A single tyrosine was the only aromatic residue in a helical, heavily charged site on tubulin-specific chaperone A from the grasses (Poaceae), the target of this series of antibody Fv variants.

Target sequence: MATLRNLKIKTSTCKRIVKELRSYEKEVEKEAAKTADMKEKGADPYDLKQQENVLAESRMMVPDCHKRLETALADLKATLAELKESNEQGAEIGEAESTITEVEAVVKPTED

Starting Fv: VH: QVQLVQSGAEVKKPGASVKVSCKASGYTFEQYYMNWVRQATGQGLEWMGWMEVTAGMTGYAQKFQGRVTMTRNTSISTAYMELSSLRSEDTAVYYCARESEEPKLEDQGAMQVWGQGTTVTVSS VL: QSVLTQPPSVSAAPGQKVTISCSGSSSNLSLRGVYWYQQLPGTAPKLLIYSNNKRPSGIPDRFSGSKSGTSATLGITGLQTGDEADYYCGTPERPYFRNTVFGGGTKLTVL

All structures were computed, and every effect on binding was a prediction that no experiment had checked. HC and LC mark the binder's heavy and light chains, and residues without either label belong to the target. Numbering runs sequentially along each chain and follows no antibody scheme.

In the starting model, HC Glu52 formed a salt bridge with Arg16, while other HC residues met Ile9, Thr13 and Arg68. The third LC loop lay against Met61 and several target glutamates.

Trial 1 put aspartate in place of HC Thr54 and scored far above the starting design. The threonine, in CDR-H2, had simply rested against Thr13. Aspartate hydrogen-bonded to that residue, touched Ile9 and formed a salt bridge with Lys10, so a short acid beside a target lysine probably explained much of the gain. The pose also shifted, giving HC Tyr33 a hydrogen bond to Glu20. This variant became the working design.

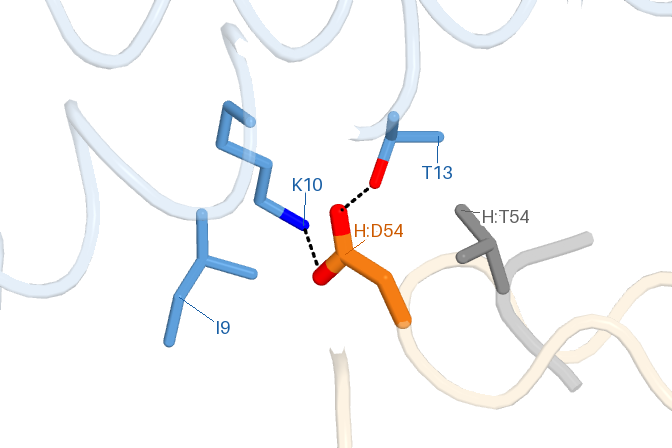
Aspartate (orange) in place of HC Thr54 (gray), with target Ile9, Lys10 and Thr13 in blue. Throughout, dashed lines are the polar contacts of just the one model drawn; the description keeps to bonds found in a majority of the models.

Trial 2 combined serine in place of LC Arg94 with isoleucine in place of LC Tyr96, and was predicted to be strongly deleterious. In the working design, this CDR-L3 arginine paired with Glu27 and Glu31 and hydrogen-bonded to Ser58. Serine offered only a hydrogen bond to Glu57 in a shifted pose, while isoleucine kept the tyrosine's contact with Met61. Losing a positive charge among glutamates seemed the likelier cause, although the mutations were not separated.

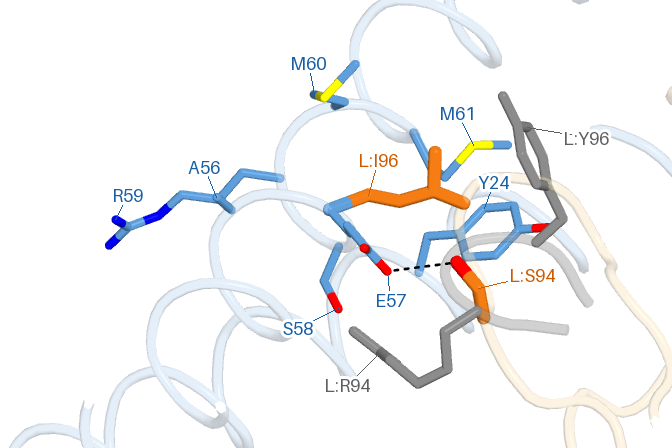
Serine in place of LC Arg94 and isoleucine in place of LC Tyr96, with target Tyr24 and Ala56 through Met61.

In trial 3, arginine in place of HC Asp54 and threonine in place of LC Ser26 scored far below the working design. The Fv adopted a different pose, with the arginine reaching Thr71, Ala72 and Asp75 instead of Lys10 and Thr13. LC position 26 had no stable contact before or after, which suggested that the charge reversal was costly despite its new salt bridge to Asp75.

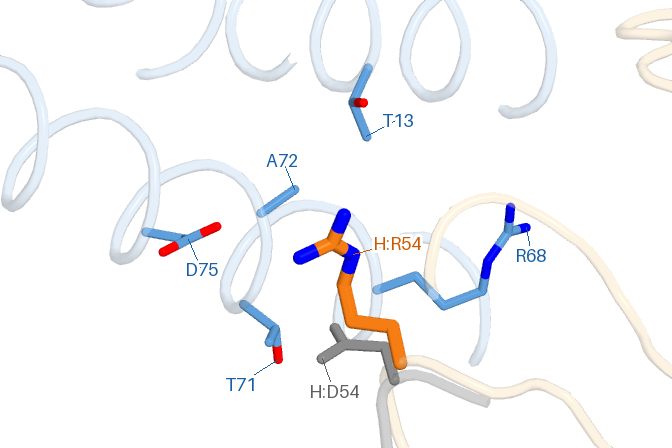
Arginine in place of HC Asp54, with the old binder laid onto the new pose near target Thr71, Ala72 and Asp75.

Trial 4, isoleucine in place of HC Glu30, was predicted to be highly deleterious. The CDR-H1 glutamate had formed a salt bridge with Arg5 and leaned on Ile9. Isoleucine could not supply that charge, but the variant yielded no reliable pose, so its contacts could not be examined.

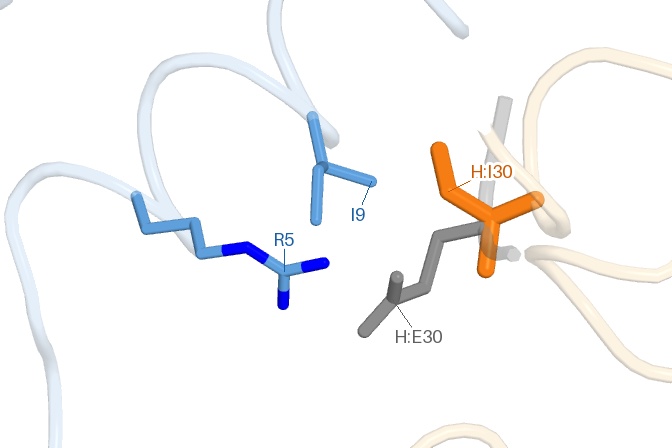
Isoleucine in place of HC Glu30, with target Arg5 and Ile9.

Trial 5 introduced arginine in place of HC Tyr33 and methionine in place of HC Leu105, and scored far below the working design. The tyrosine had lain against Arg16 and hydrogen-bonded to Glu20, whereas the arginine sat near the like charge of Arg68. In CDR-H3, methionine met Tyr24 and Glu27 instead of Lys19 and Ser23. The pose moved, and HC Asp54 traded Lys10 for Arg16. Repulsion was a plausible cause, though neither mutation was isolated.

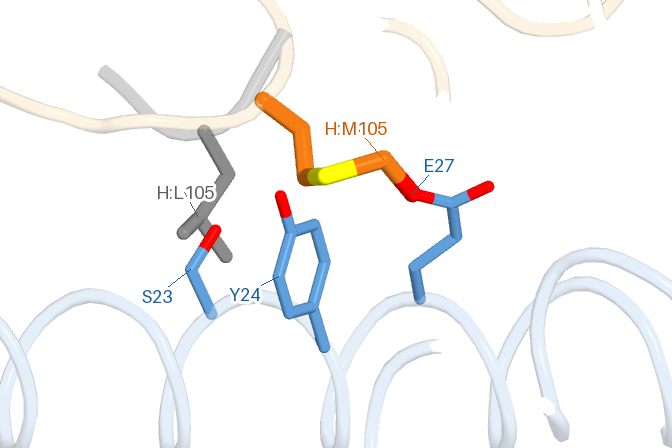
Methionine in place of HC Leu105, with the old binder overlaid on the new pose beside target Ser23, Tyr24 and Glu27.

With glycine in place of HC Asp54, trial 6 was predicted to be strongly deleterious. Glycine only grazed Thr13 and Arg16, leaving neither the salt bridge to Lys10 nor the hydrogen bond to Thr13. This single mutation supported the inference that the aspartate side chain mattered, although added loop flexibility might also have contributed.

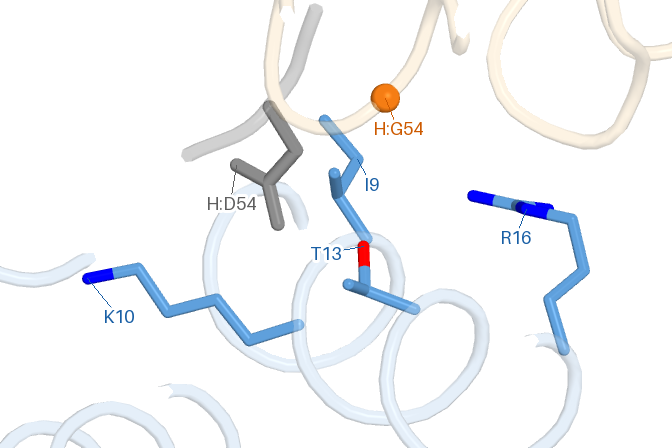
Glycine in place of HC Asp54, with target Ile9, Lys10, Thr13 and Arg16.

Trial 7 tested phenylalanine in place of HC Glu30 and scored below the working design. The ring settled against Lys8, Ile9 and Ser12, but the Arg5 salt bridge disappeared, and in the shifted pose HC Gln31 lost its backbone hydrogen bond with Arg16. As with isoleucine, hydrophobic surface appeared to be a poor substitute for the acid.

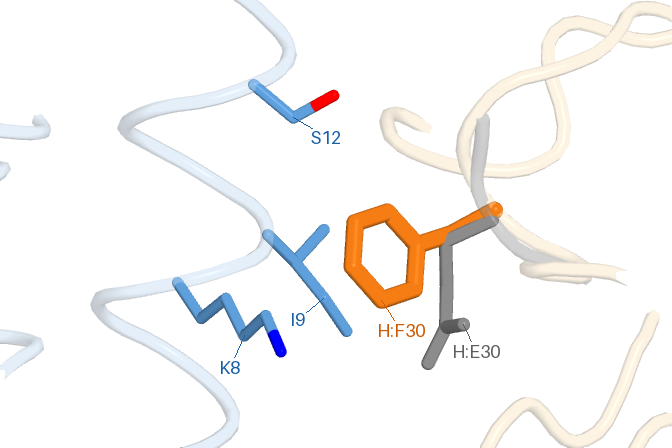
Phenylalanine in place of HC Glu30, with the old binder laid onto the new pose near target Lys8, Ile9 and Ser12.

Trial 8 paired isoleucine in place of LC Tyr96 with leucine in place of LC Phe97, and scored far below the working design. The phenylalanine had nestled against Ser23, Tyr24 and Glu27, with a backbone hydrogen bond to Tyr24. Leucine found no lasting contact as the pose shifted, while isoleucine touched Met60 and Met61. Losing the ring beside Tyr24 was a reasonable explanation, but the isoleucine, also present in trial 2, could have shared the blame.

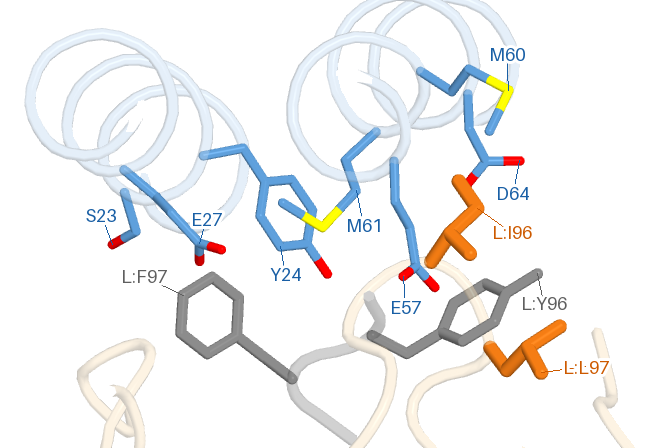
Isoleucine in place of LC Tyr96 and leucine in place of LC Phe97, with target residues including Ser23, Tyr24, Glu27, Met60 and Met61.

In trial 9, leucine in place of HC Gln31 and tyrosine in place of HC Met57 were together predicted to be beneficial. Leucine preserved the backbone hydrogen bond with Arg16 and added a hydrophobic contact with Ile9. Tyrosine lay against Arg68 as methionine had, perhaps more favorably, since aromatic rings suit arginine's flat, charged group. Neither mutation could be credited alone, and both entered the working design.

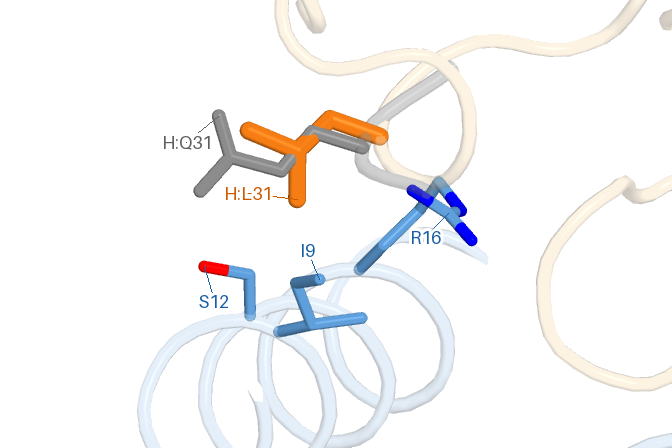
Leucine in place of HC Gln31, with target Ile9, Ser12 and Arg16.

Trial 10, isoleucine in place of LC Pro95, scored below the updated working design. Proline had rested on Met61, whereas isoleucine met Val54 and Glu57. Next door, LC Arg94 lost its salt bridge with Glu27 and came near the positive charge of Lys34. The proline's restricted backbone may have helped hold that arginine in position.

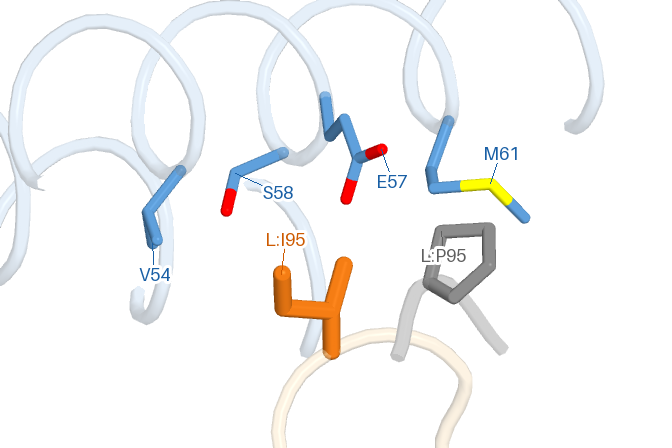
Isoleucine in place of LC Pro95, with target Val54, Glu57, Ser58 and Met61.

Trial 11 put isoleucine in place of HC Leu31 and alanine in place of LC Tyr96, a combination predicted to be neutral. Isoleucine reproduced the leucine's contacts with Ile9 and Arg16. Alanine only brushed Tyr24 and Met61, suggesting that the tyrosine's fit against Met61 contributed little, unless the mutations offset each other. The working design was left unchanged.

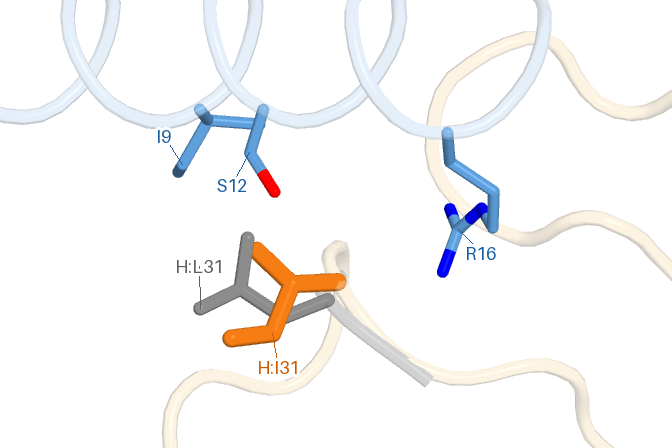
Isoleucine in place of HC Leu31, with target Ile9, Ser12 and Arg16.

Glutamine in place of HC Glu52, in trial 12, scored far below the working design. The glutamate's salt bridge with Arg16 gave way to glancing contacts with Thr13 and Arg68. Because glutamine is nearly the same size but uncharged, the result pointed to the negative charge as the important feature.

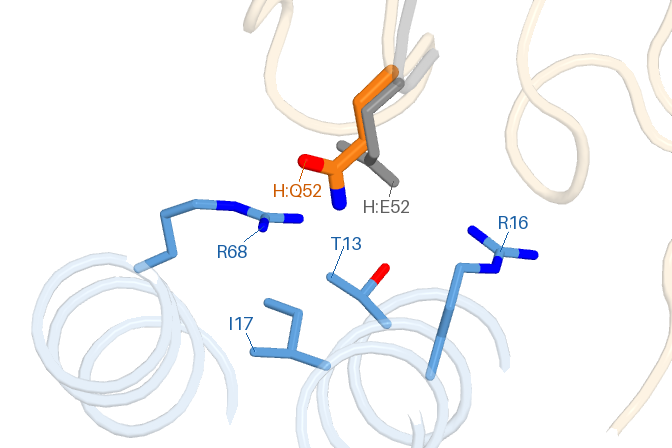
Glutamine in place of HC Glu52, with target Thr13, Arg16, Ile17 and Arg68.

Trial 13 tested isoleucine in place of HC Ala55 and was predicted to be beneficial. Alanine had made no consistent contact, while the larger side chain reached Ala72, probably filling unused space beside CDR-H2. Elsewhere, HC Tyr33 gained a hydrogen bond to Arg68, HC Asp54 settled against Thr13, and LC Tyr96 hydrogen-bonded to Asp64. The mutation was carried into the working design.

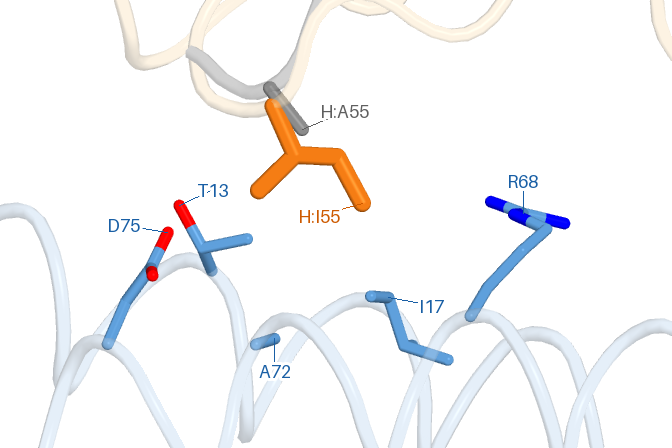
Isoleucine in place of HC Ala55, with target Thr13, Ile17, Arg68, Ala72 and Asp75.

Trial 14 combined asparagine in place of HC Ile55 with methionine in place of LC Pro95, and scored below that design. The polar asparagine merely skimmed Thr13, Ala72 and Asp75. Methionine kept the proline's contact with Glu57 but exchanged Met61 for Met60, and its loop neighbors lost their hydrogen bonds to Asp64 and Tyr24. Either looser packing at Ala72 or a disturbed CDR-L3 could have accounted for the decline.

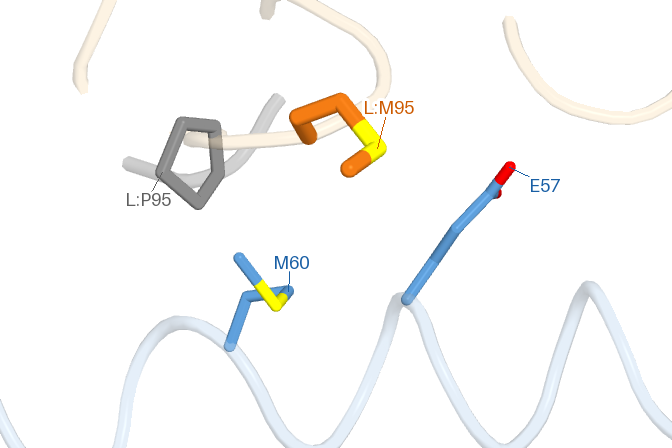
Methionine in place of LC Pro95, with the old binder overlaid on the new pose beside target Glu57 and Met60.

In trial 15, glutamine in place of HC Tyr57 and asparagine in place of LC Pro95 were predicted to be deleterious. Glutamine still lay against Arg68, though without an aromatic face. Asparagine retained Glu57 but lost Met61, and LC Phe97 slipped off Ser23. This fitted a shaping role for the proline, although the HC mutation might also have mattered.

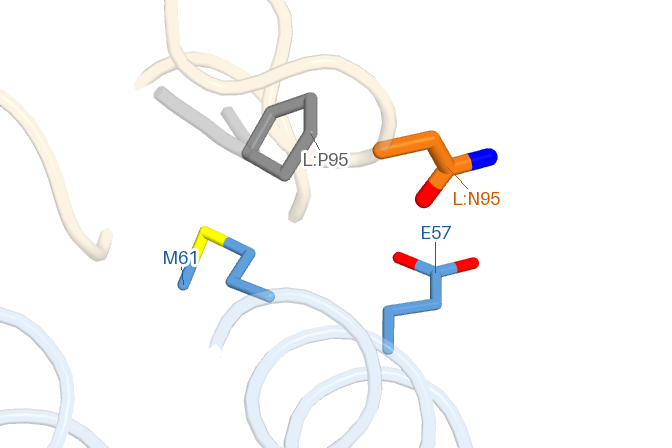
Asparagine in place of LC Pro95, with target Glu57 and Met61.

Trial 16, threonine in place of HC Leu31, scored about level with the working design. Threonine kept both the Ile9 contact and the backbone hydrogen bond with Arg16, so a smaller, partly polar side chain apparently sufficed. Leucine was retained.

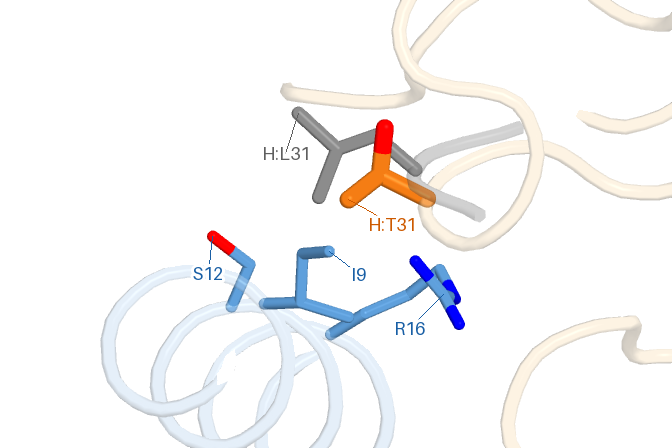
Threonine in place of HC Leu31, with target Ile9, Ser12 and Arg16.

Trial 17 put tryptophan in place of HC Asp54 and was predicted to be strongly deleterious. The large ring spread over Asn6, Ile9 and Lys10, but the Lys10 salt bridge and Thr13 hydrogen bond were gone, and LC Tyr96 lost hold of Asp64. Bulk apparently could not replace well-matched polar contacts.

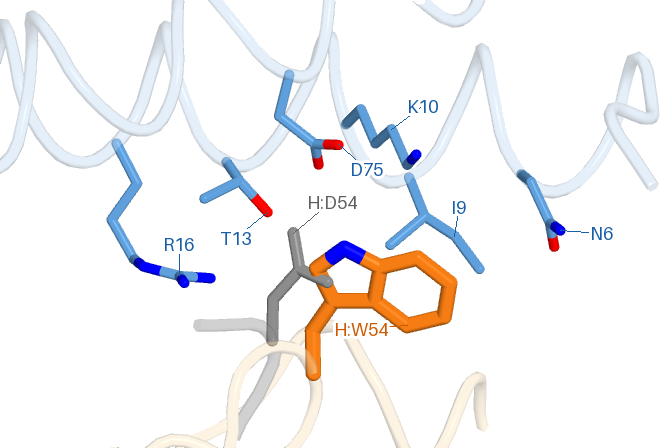
Tryptophan in place of HC Asp54, with target residues including Asn6, Ile9, Lys10 and Thr13.

The best design overall came from trial 13 and scored far above the start, with a confidently predicted interface. It carried leucine in place of HC Gln31, aspartate in place of HC Thr54, isoleucine in place of HC Ala55 and tyrosine in place of HC Met57.

Final Fv: VH: QVQLVQSGAEVKKPGASVKVSCKASGYTFELYYMNWVRQATGQGLEWMGWMEVDIGYTGYAQKFQGRVTMTRNTSISTAYMELSSLRSEDTAVYYCARESEEPKLEDQGAMQVWGQGTTVTVSS VL: QSVLTQPPSVSAAPGQKVTISCSGSSSNLSLRGVYWYQQLPGTAPKLLIYSNNKRPSGIPDRFSGSKSGTSATLGITGLQTGDEADYYCGTPERPYFRNTVFGGGTKLTVL

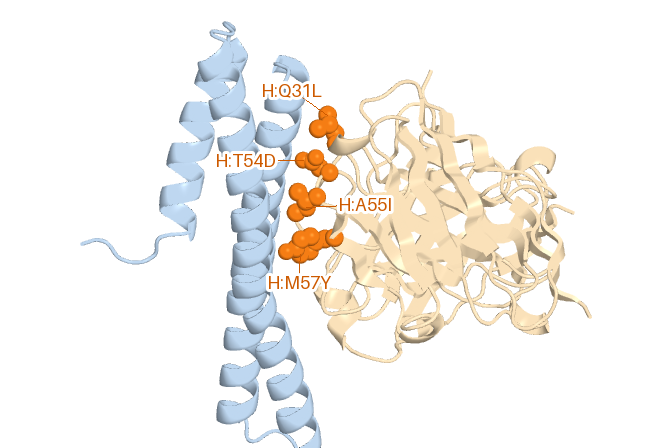
The whole final complex, with the target pale blue, the binder pale orange and the side chains that differ from the start as orange spheres.

The predictions favored a binder that met the target's basic patch with HC acids, above all HC Asp54 at Lys10 and Thr13 and HC Glu52 at Arg16. HC Glu30 was also preferred to hydrophobic replacements, although its Arg5 salt bridge was absent from the final model. Around these charges, the models favored hydrophobic HC Ile55 at Ala72 and rigid LC Pro95 at Met61. Paired mutations gave less direct support to LC Arg94 at Glu27 and Glu31, and to the aromatic residues LC Phe97 at Tyr24, HC Tyr33 at Arg16 and Glu20, and HC Tyr57 at Arg68.

HC position 31 accepted leucine, isoleucine or threonine against Ile9, and LC position 96 tolerated alanine in one pairing. The changes to avoid, on these predictions, were removing or reversing a matched charge, bringing a positive charge close to Arg68, replacing the CDR-L3 proline, and trading a salt bridge for hydrophobic bulk.